A single glutamine, near the end of a helix, sits in the middle of this binding site. It belongs to an XRE family transcriptional regulator from Eubacteriales, and our binder is a nanobody. Every statement about binding here is inferred from predicted structures, and nothing has been measured.

The target, which may be one domain of the full protein: MKGGVNLYKKFESLLKERNVTAYQVSKNTGIATATLSEWKKGTYTPKADKLLKIAQYFEVPIEYFLEKRDEINE

The starting nanobody, numbered sequentially along the chain: QVQLQESGGGLVQPGGSLRLSCTASESLLSFFSVGWYRQISGKERELVARIRILIGITDYSDSVKGRFTITRDNTKNTVYLQMNSLKRGDTAVYYCNAVWFRGREKLDIWGQGTQVTVSS

Predicted starting complex, target first:
Amino acid sequence: MKGGVNLYKKFESLLKERNVTAYQVSKNTGIATATLSEWKKGTYTPKADKLLKIAQYFEVPIEYFLEKRDEINE
Amino acid sequence: QVQLQESGGGLVQPGGSLRLSCTASESLLSFFSVGWYRQISGKERELVARIRILIGITDYSDSVKGRFTITRDNTKNTVYLQMNSLKRGDTAVYYCNAVWFRGREKLDIWGQGTQVTVSS
């Protein structure tokens, strides 16, 4: 998926904004910590099913992850 | 149109139990969350219990923790609220609320409400 690094950056922004760790996300969504680590490294990109779980955890619409690049260029 | 059908309210003595049901007109999997709010006479509607449908996380108000349990049955498109150890302060109209997203827009719908009265 083009923008895999950008997608992880959106996830990382939520971690910082909500003051939660990837481990806490793993614990509450059932997504393995190794999967999140591979995502950070760029060797894996979550599909819609995992993005839906993450979206529910953060209480954001899945479109937060699916929209075109943010104009902020962070 | 999405519709919610509530049932299970009634009159009960302190210490008693009731089970509320909220049946949706479509799959629960189409919702972000389903939950119960209540309106105590003269007060604003407040969260009682909520379940995020896909990940199963539940949220409870402090006043009901340990006494109320929210569950879901995706095959019946129904969310339940088991209310145990009821107190007079639990007397309220209880509303089912379902939340979903359309794009970035957060939408919701409410049931008609069911009266729960705790009185001796």

That glutamine is the target's Q56. In the starting model, the binder's F32 (CDR1), L54 and I55 (CDR2) lie against it and hydrogen-bond to it through their backbones. Also in CDR2, R50 forms a salt bridge with the target's E59, R52 hydrogen-bonds to the backbone of Q56 and Y57, and I57 rests on N28 and Y57. From CDR3, F101 covers the target's V60 and P61, while R104 reaches P61 and E67.

Each trial makes one swap in the binder and is compared with the baseline, the best design so far.

## Trial 1: R104W

The model says R104W strengthens the interface with the target. The CDR3 arginine lies against the target's P61 and forms a salt bridge with E67. Tryptophan gives up the charge but still hydrogen-bonds to E67, and it extends the packing to E63 and Y64. The broad ring probably buries enough surface to outweigh the lost ion pair. W104 joins the baseline.

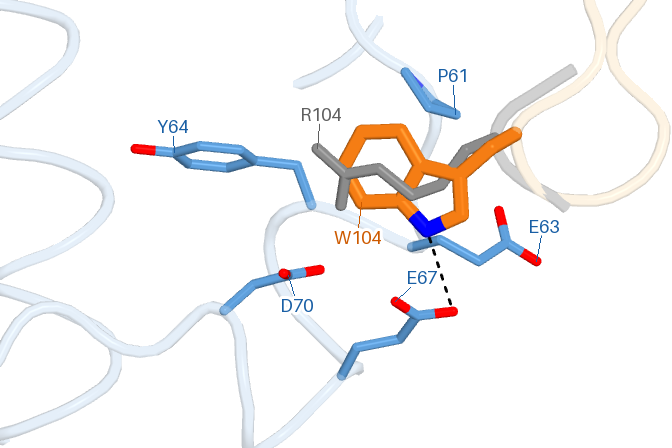
R104W beside the target's P61, E63, Y64 and E67, with the old side chain in gray, the new one in orange and target residues in blue. The close-ups each come from a single predicted structure, whose polar contacts are dashed; a bond that most other predictions lack is treated as absent in the text.

## Trial 2: G103L

The predicted binding outcome for G103L is a large loss against the baseline. This CDR3 glycine only grazes the target's P61 and E63, and with leucine the model cannot place the binder confidently. The loop may need glycine's backbone freedom, or simply lack room for a side chain.

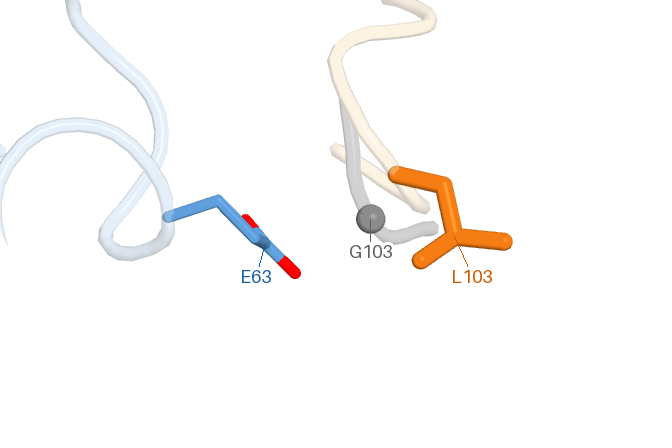
G103L near the target's E63.

## Trial 3: L54V

Against the target, the L54V variant is predicted to perform worse than the baseline. Leucine in CDR2 spans the target's L52, K53 and Q56. Valine keeps the backbone hydrogen bond to Q56 but no longer reaches K53, so its shorter reach may be the problem. Nearby, the binder's R52 trades its packing on Q56 for a salt bridge with E59.

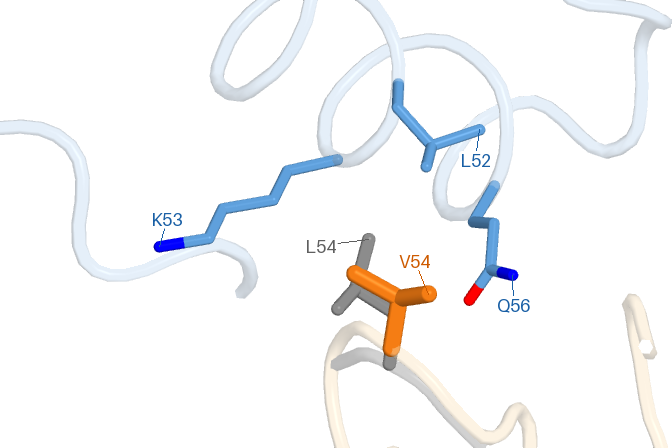
L54V with the target's L52, K53 and Q56.

## Trial 4: I55V

For binding to the target, I55V is predicted to be about neutral. Both CDR2 side chains sit on the target's K53 and Q56, and the backbone bond to Q56 holds. Valine touches T29 in place of Y57, while the binder's L54 slips off K53. A smaller branched hydrophobe seems tolerable, but with no clear gain, the baseline keeps isoleucine.

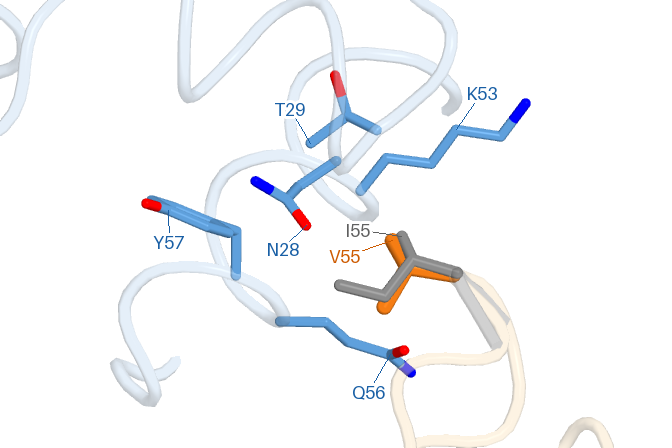
I55V among the target's T29, K53, Q56 and Y57.

## Trial 5: R52H

R52H renders the binder far less potent in the prediction. The CDR2 arginine stretches along the target's Q56 and E59 and donates hydrogen bonds to the backbone of Q56 and Y57. With histidine, no reliable complex emerges. Shorter and usually uncharged, it probably cannot span the same surface.

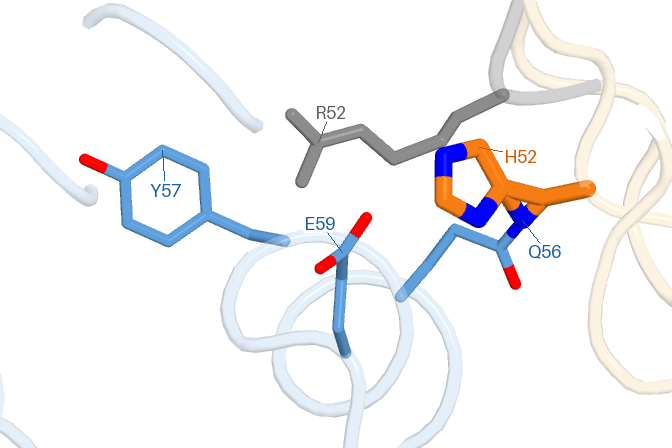
R52H facing the target's Q56, Y57 and E59.

## Trial 6: L54Q

The short version for L54Q: likely much worse binding. Leucine offers a nonpolar surface to the target's L52 and the stems of K53 and Q56. Glutamine is similar in size but ends in an amide, and the binder's placement becomes uncertain. Burying a polar group here is plausibly costly.

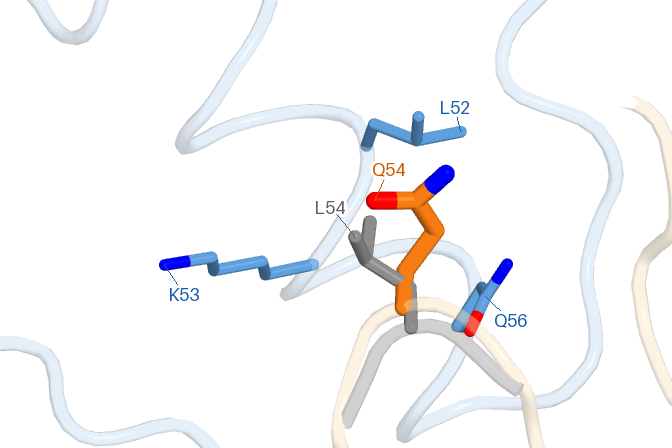
L54Q next to the target's L52, K53 and Q56.

## Trial 7: I57L

The model says I57L improves the interface. Before and after, this CDR2 position rests on the target's N28 and Y57, so the contacts do not explain the gain. Leucine branches farther from the backbone and may settle more comfortably against the tyrosine ring. The baseline now carries W104 and L57.

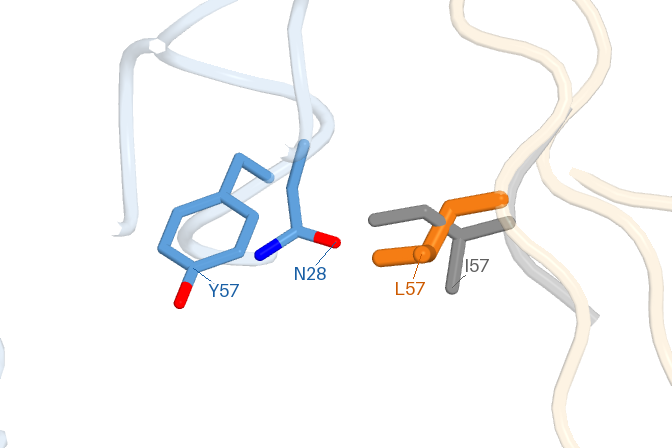
I57L against the target's N28 and Y57.

## Trial 8: R52P

With the baseline as the point of comparison, R52P is a large predicted loss. Proline has neither the length to lie along the target's Q56 and E59 nor a donor for the backbone bonds that arginine makes. It could also distort CDR2. The model finds no convincing way to dock this variant.

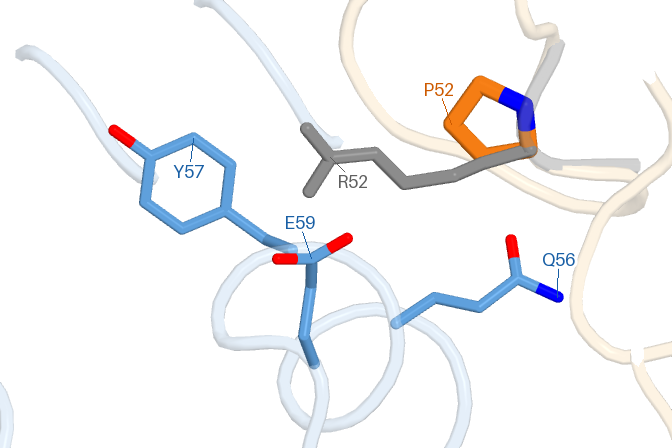
R52P laid onto the earlier design's pose, with the target's Q56, Y57 and E59.

## Trial 9: R52N

The R52N variant performs far worse than the baseline in the model. Asparagine can donate hydrogen bonds, as arginine does to the target's Q56 and Y57 backbone, yet it yields no dependable pose. A donor alone is evidently not enough, and the position may need reach, positive charge or both.

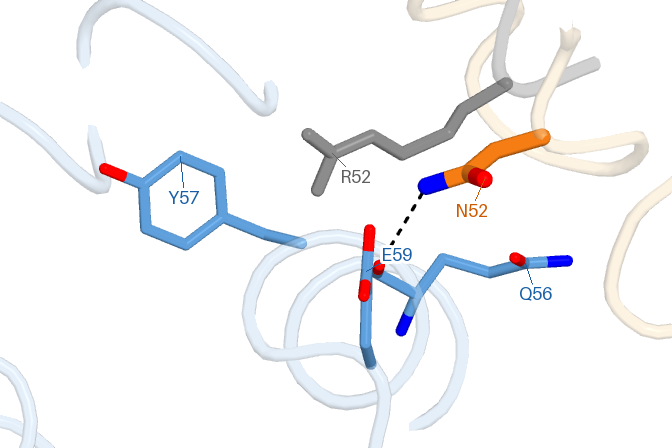
R52N near the target's Q56, Y57 and E59.

## Trial 10: F101L

For predicted binding, F101L is strongly detrimental. The phenylalanine in CDR3 covers the target's V60 and P61, whereas leucine holds no consistent contact with the target. Both are hydrophobic, which suggests that the ring's size and flat face matter. Aromatic rings often stack well on proline.

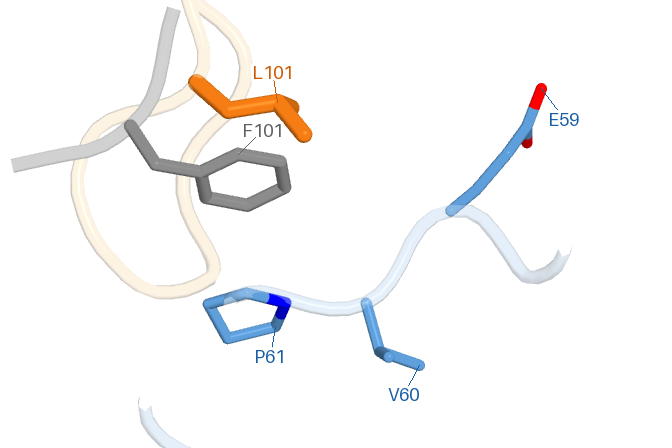
F101L beside the target's E59, V60 and P61.

## Trial 11: F31K

F31K is expected to make the binder much less potent. This CDR1 phenylalanine merely brushes the target's Q56, yet with lysine the model loses confidence in the complex. So light a contact cannot explain the drop. The ring may instead support the binder's own loops, a job a charged chain would do poorly.

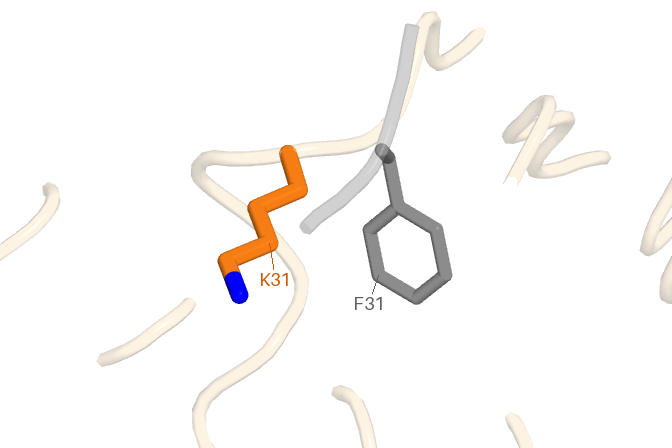
F31K laid onto the earlier design's pose, with no target residue close enough to be drawn.

## Trial 12: L54A

The short version for L54A: binding is likely to be far worse. In the current baseline, leucine lies against the target's L52 and K53. Alanine touches L52 and Q56 and keeps the backbone bond to Q56, but loses K53. A methyl group presumably leaves much of leucine's space unfilled.

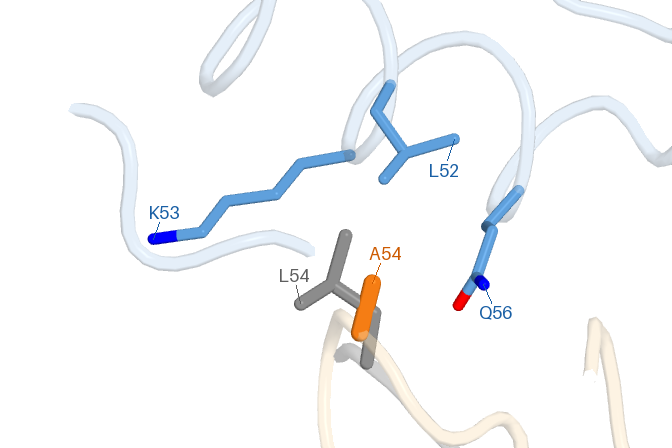
L54A with the target's L52, K53 and Q56.

## Trial 13: W104Q

The model says W104Q greatly weakens the interface. Glutamine preserves the hydrogen bond to the target's E67 but loses the packing across P61, E63, Y64 and E67. Together with the arginine comparison, this suggests that tryptophan's value lies mainly in the surface it covers.

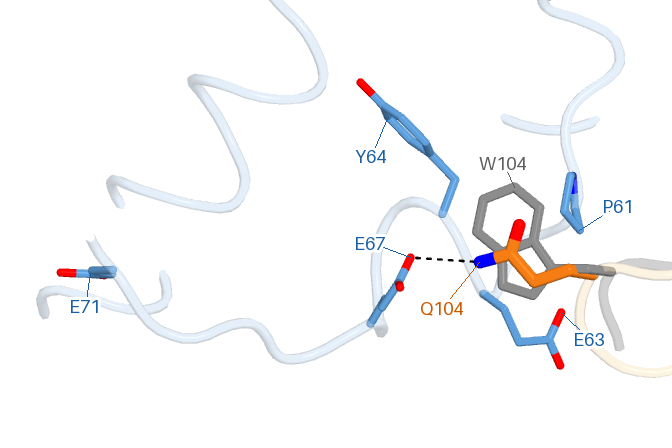
W104Q alongside the target's P61, E63, Y64 and E67.

## Trial 14: F32M

The computed binding outcome for F32M is a gain over the baseline. Like phenylalanine, methionine in CDR1 lies against the target's Q56 and E59 and keeps the backbone bond to Q56.

The differences are elsewhere in the binder. I53 gains a backbone hydrogen bond to Q56 and F101 now touches E59, while R52 loses its bond to the Q56 backbone. A slimmer, more flexible side chain may let the neighboring loops settle. M32 joins W104 and L57 in the baseline.

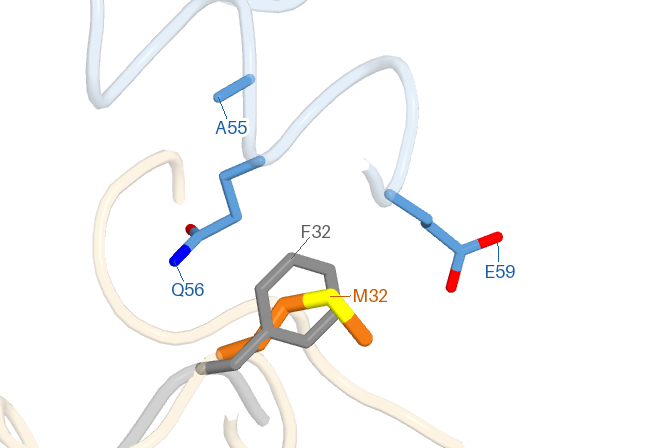
F32M against the target's A55, Q56 and E59.

## Trial 15: F101E

Against the target, F101E is predicted to fare far worse than the baseline. Phenylalanine now covers the target's E59, V60 and P61, but glutamate only skims the valine and proline. The binder's I53 also loses its bond to Q56. Besides removing the ring, the swap brings a negative charge to a nonpolar patch flanked by glutamates, which probably adds to the cost.

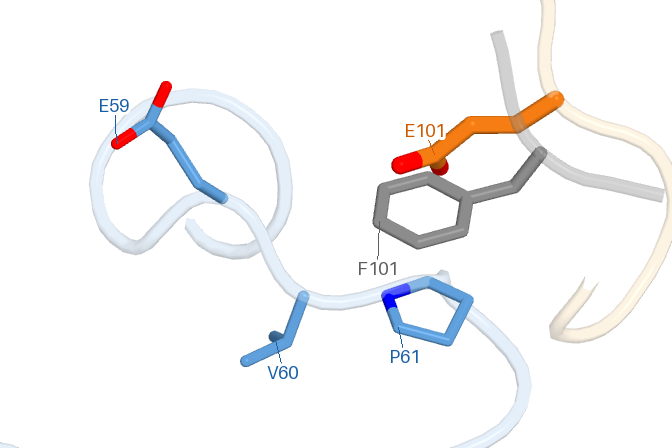
F101E near the target's E59, V60 and P61.

## Trial 16: L54G

For binding to the target, L54G is predicted to be detrimental. Glycine retains the backbone bond to the target's Q56 but gives up the packing on L52 and K53. The binder's R52 and I53 also lose contacts with Q56. Every replacement tried here trails leucine, though the contacts do not explain why glycine and valine lose less than alanine.

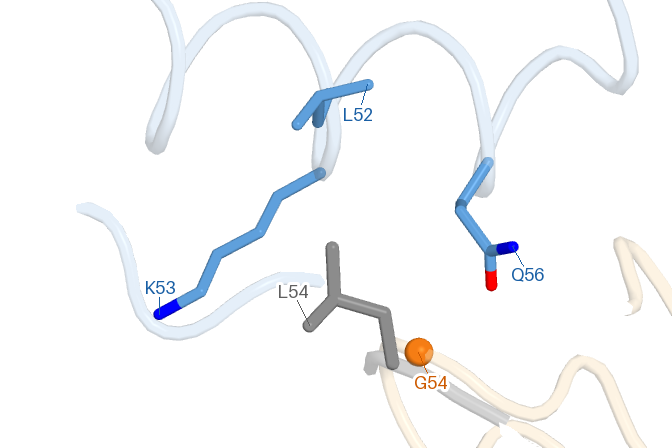
L54G beside the target's L52, K53 and Q56.

## Trial 17: I55N

I55N leaves the modelled binder far less potent. In this baseline, isoleucine nestles among the target's T29, K53, Q56 and Y57. With asparagine, the model cannot settle on a binding mode. Since valine is tolerated, polarity is a likelier cause than the small change in size.

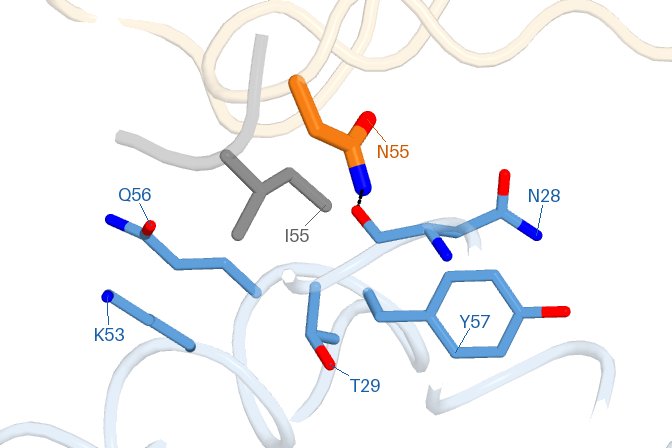
I55N among the target's T29, K53, Q56 and Y57.

## Trial 18: F101V

The short version for F101V: likely a steep drop in binding. Valine holds on to the target's P61 but loses E59 and V60. A new hydrogen bond from the binder's K106 to the E59 backbone does not make up the difference. As with leucine, a smaller hydrophobe seems unable to stand in for the ring.

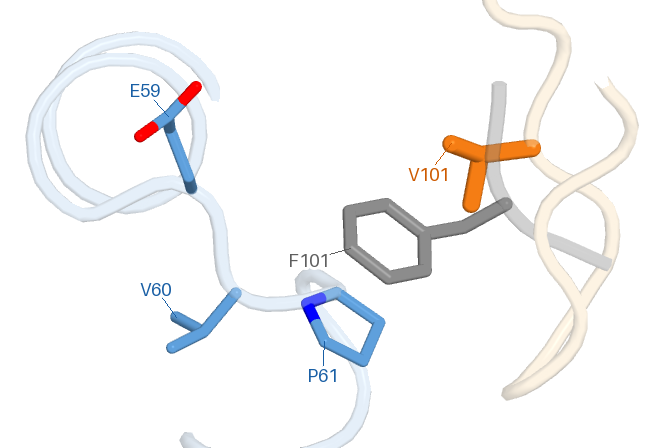
F101V with the target's E59, V60 and P61.

## Trial 19: R52W

The model says R52W weakens the interface. Tryptophan still lies along the target's Q56 and E59, but it hydrogen-bonds to E59 instead of the Y57 backbone. The binder also loses R50's salt bridge to E59 and I55's packing on Q56. Its bulk may explain why it suffers less than histidine, proline or asparagine, although it appears to disturb its neighbors. Arginine stays.

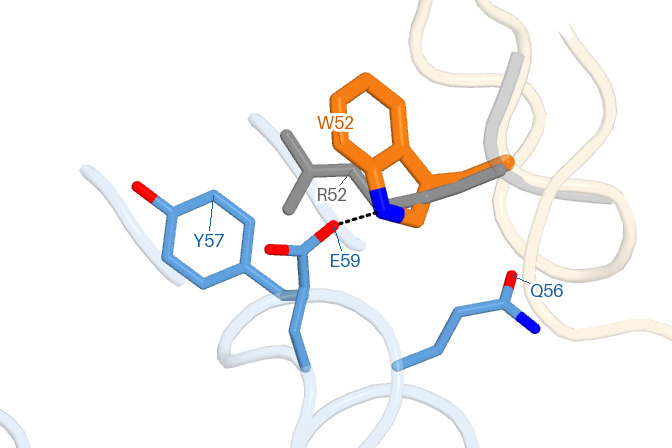
R52W facing the target's Q56, Y57 and E59.

## The final design

The best design combines R104W, I57L and F32M. Its interface is predicted with confidence, and it is expected to bind far better than the starting nanobody.

Its sequence: QVQLQESGGGLVQPGGSLRLSCTASESLLSFMSVGWYRQISGKERELVARIRILIGLTDYSDSVKGRFTITRDNTKNTVYLQMNSLKRGDTAVYYCNAVWFRGWEKLDIWGQGTQVTVSS

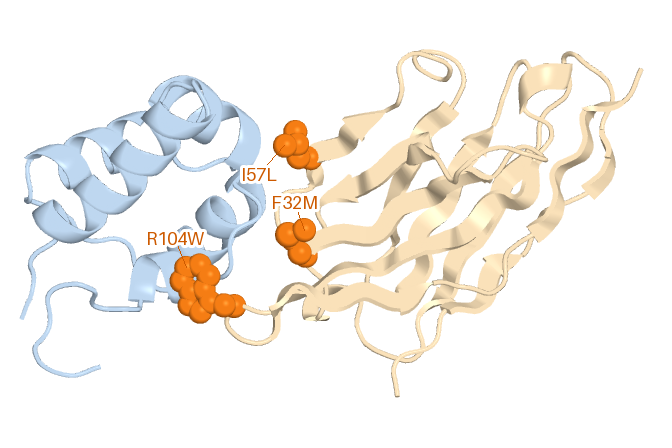
The whole final complex, with the target in pale blue, the binder in pale orange and the side chains that differ from the start as orange spheres.

## What this target wants

The predictions favor a binder that surrounds the target's Q56 with backbone hydrogen bonds, here from M32, I53, L54 and I55, and supports them with well-fitted nonpolar side chains. Binder position 54 prefers leucine against the target's L52 and K53, and position 55 takes isoleucine or valine. Leucine beats isoleucine at 57, and methionine beats phenylalanine at 32.

Beside the target's E59, the models favor the long reach of arginine at binder position 52, with R50 supplying a salt bridge, although R50 itself is never varied. Around the target's P61 they favor aromatic rings: F101 over V60 and P61, and W104 extending across E63, Y64 and E67.

The swaps to avoid, by these predictions, put polar side chains at 54 or 55, or smaller ones at 52, 54, 101 or 104. A negative charge at 101 also fares badly. The binder's F31 and G103 are best left alone too, since both hardly meet the target, yet the one swap tried at each leaves the predicted complex in doubt.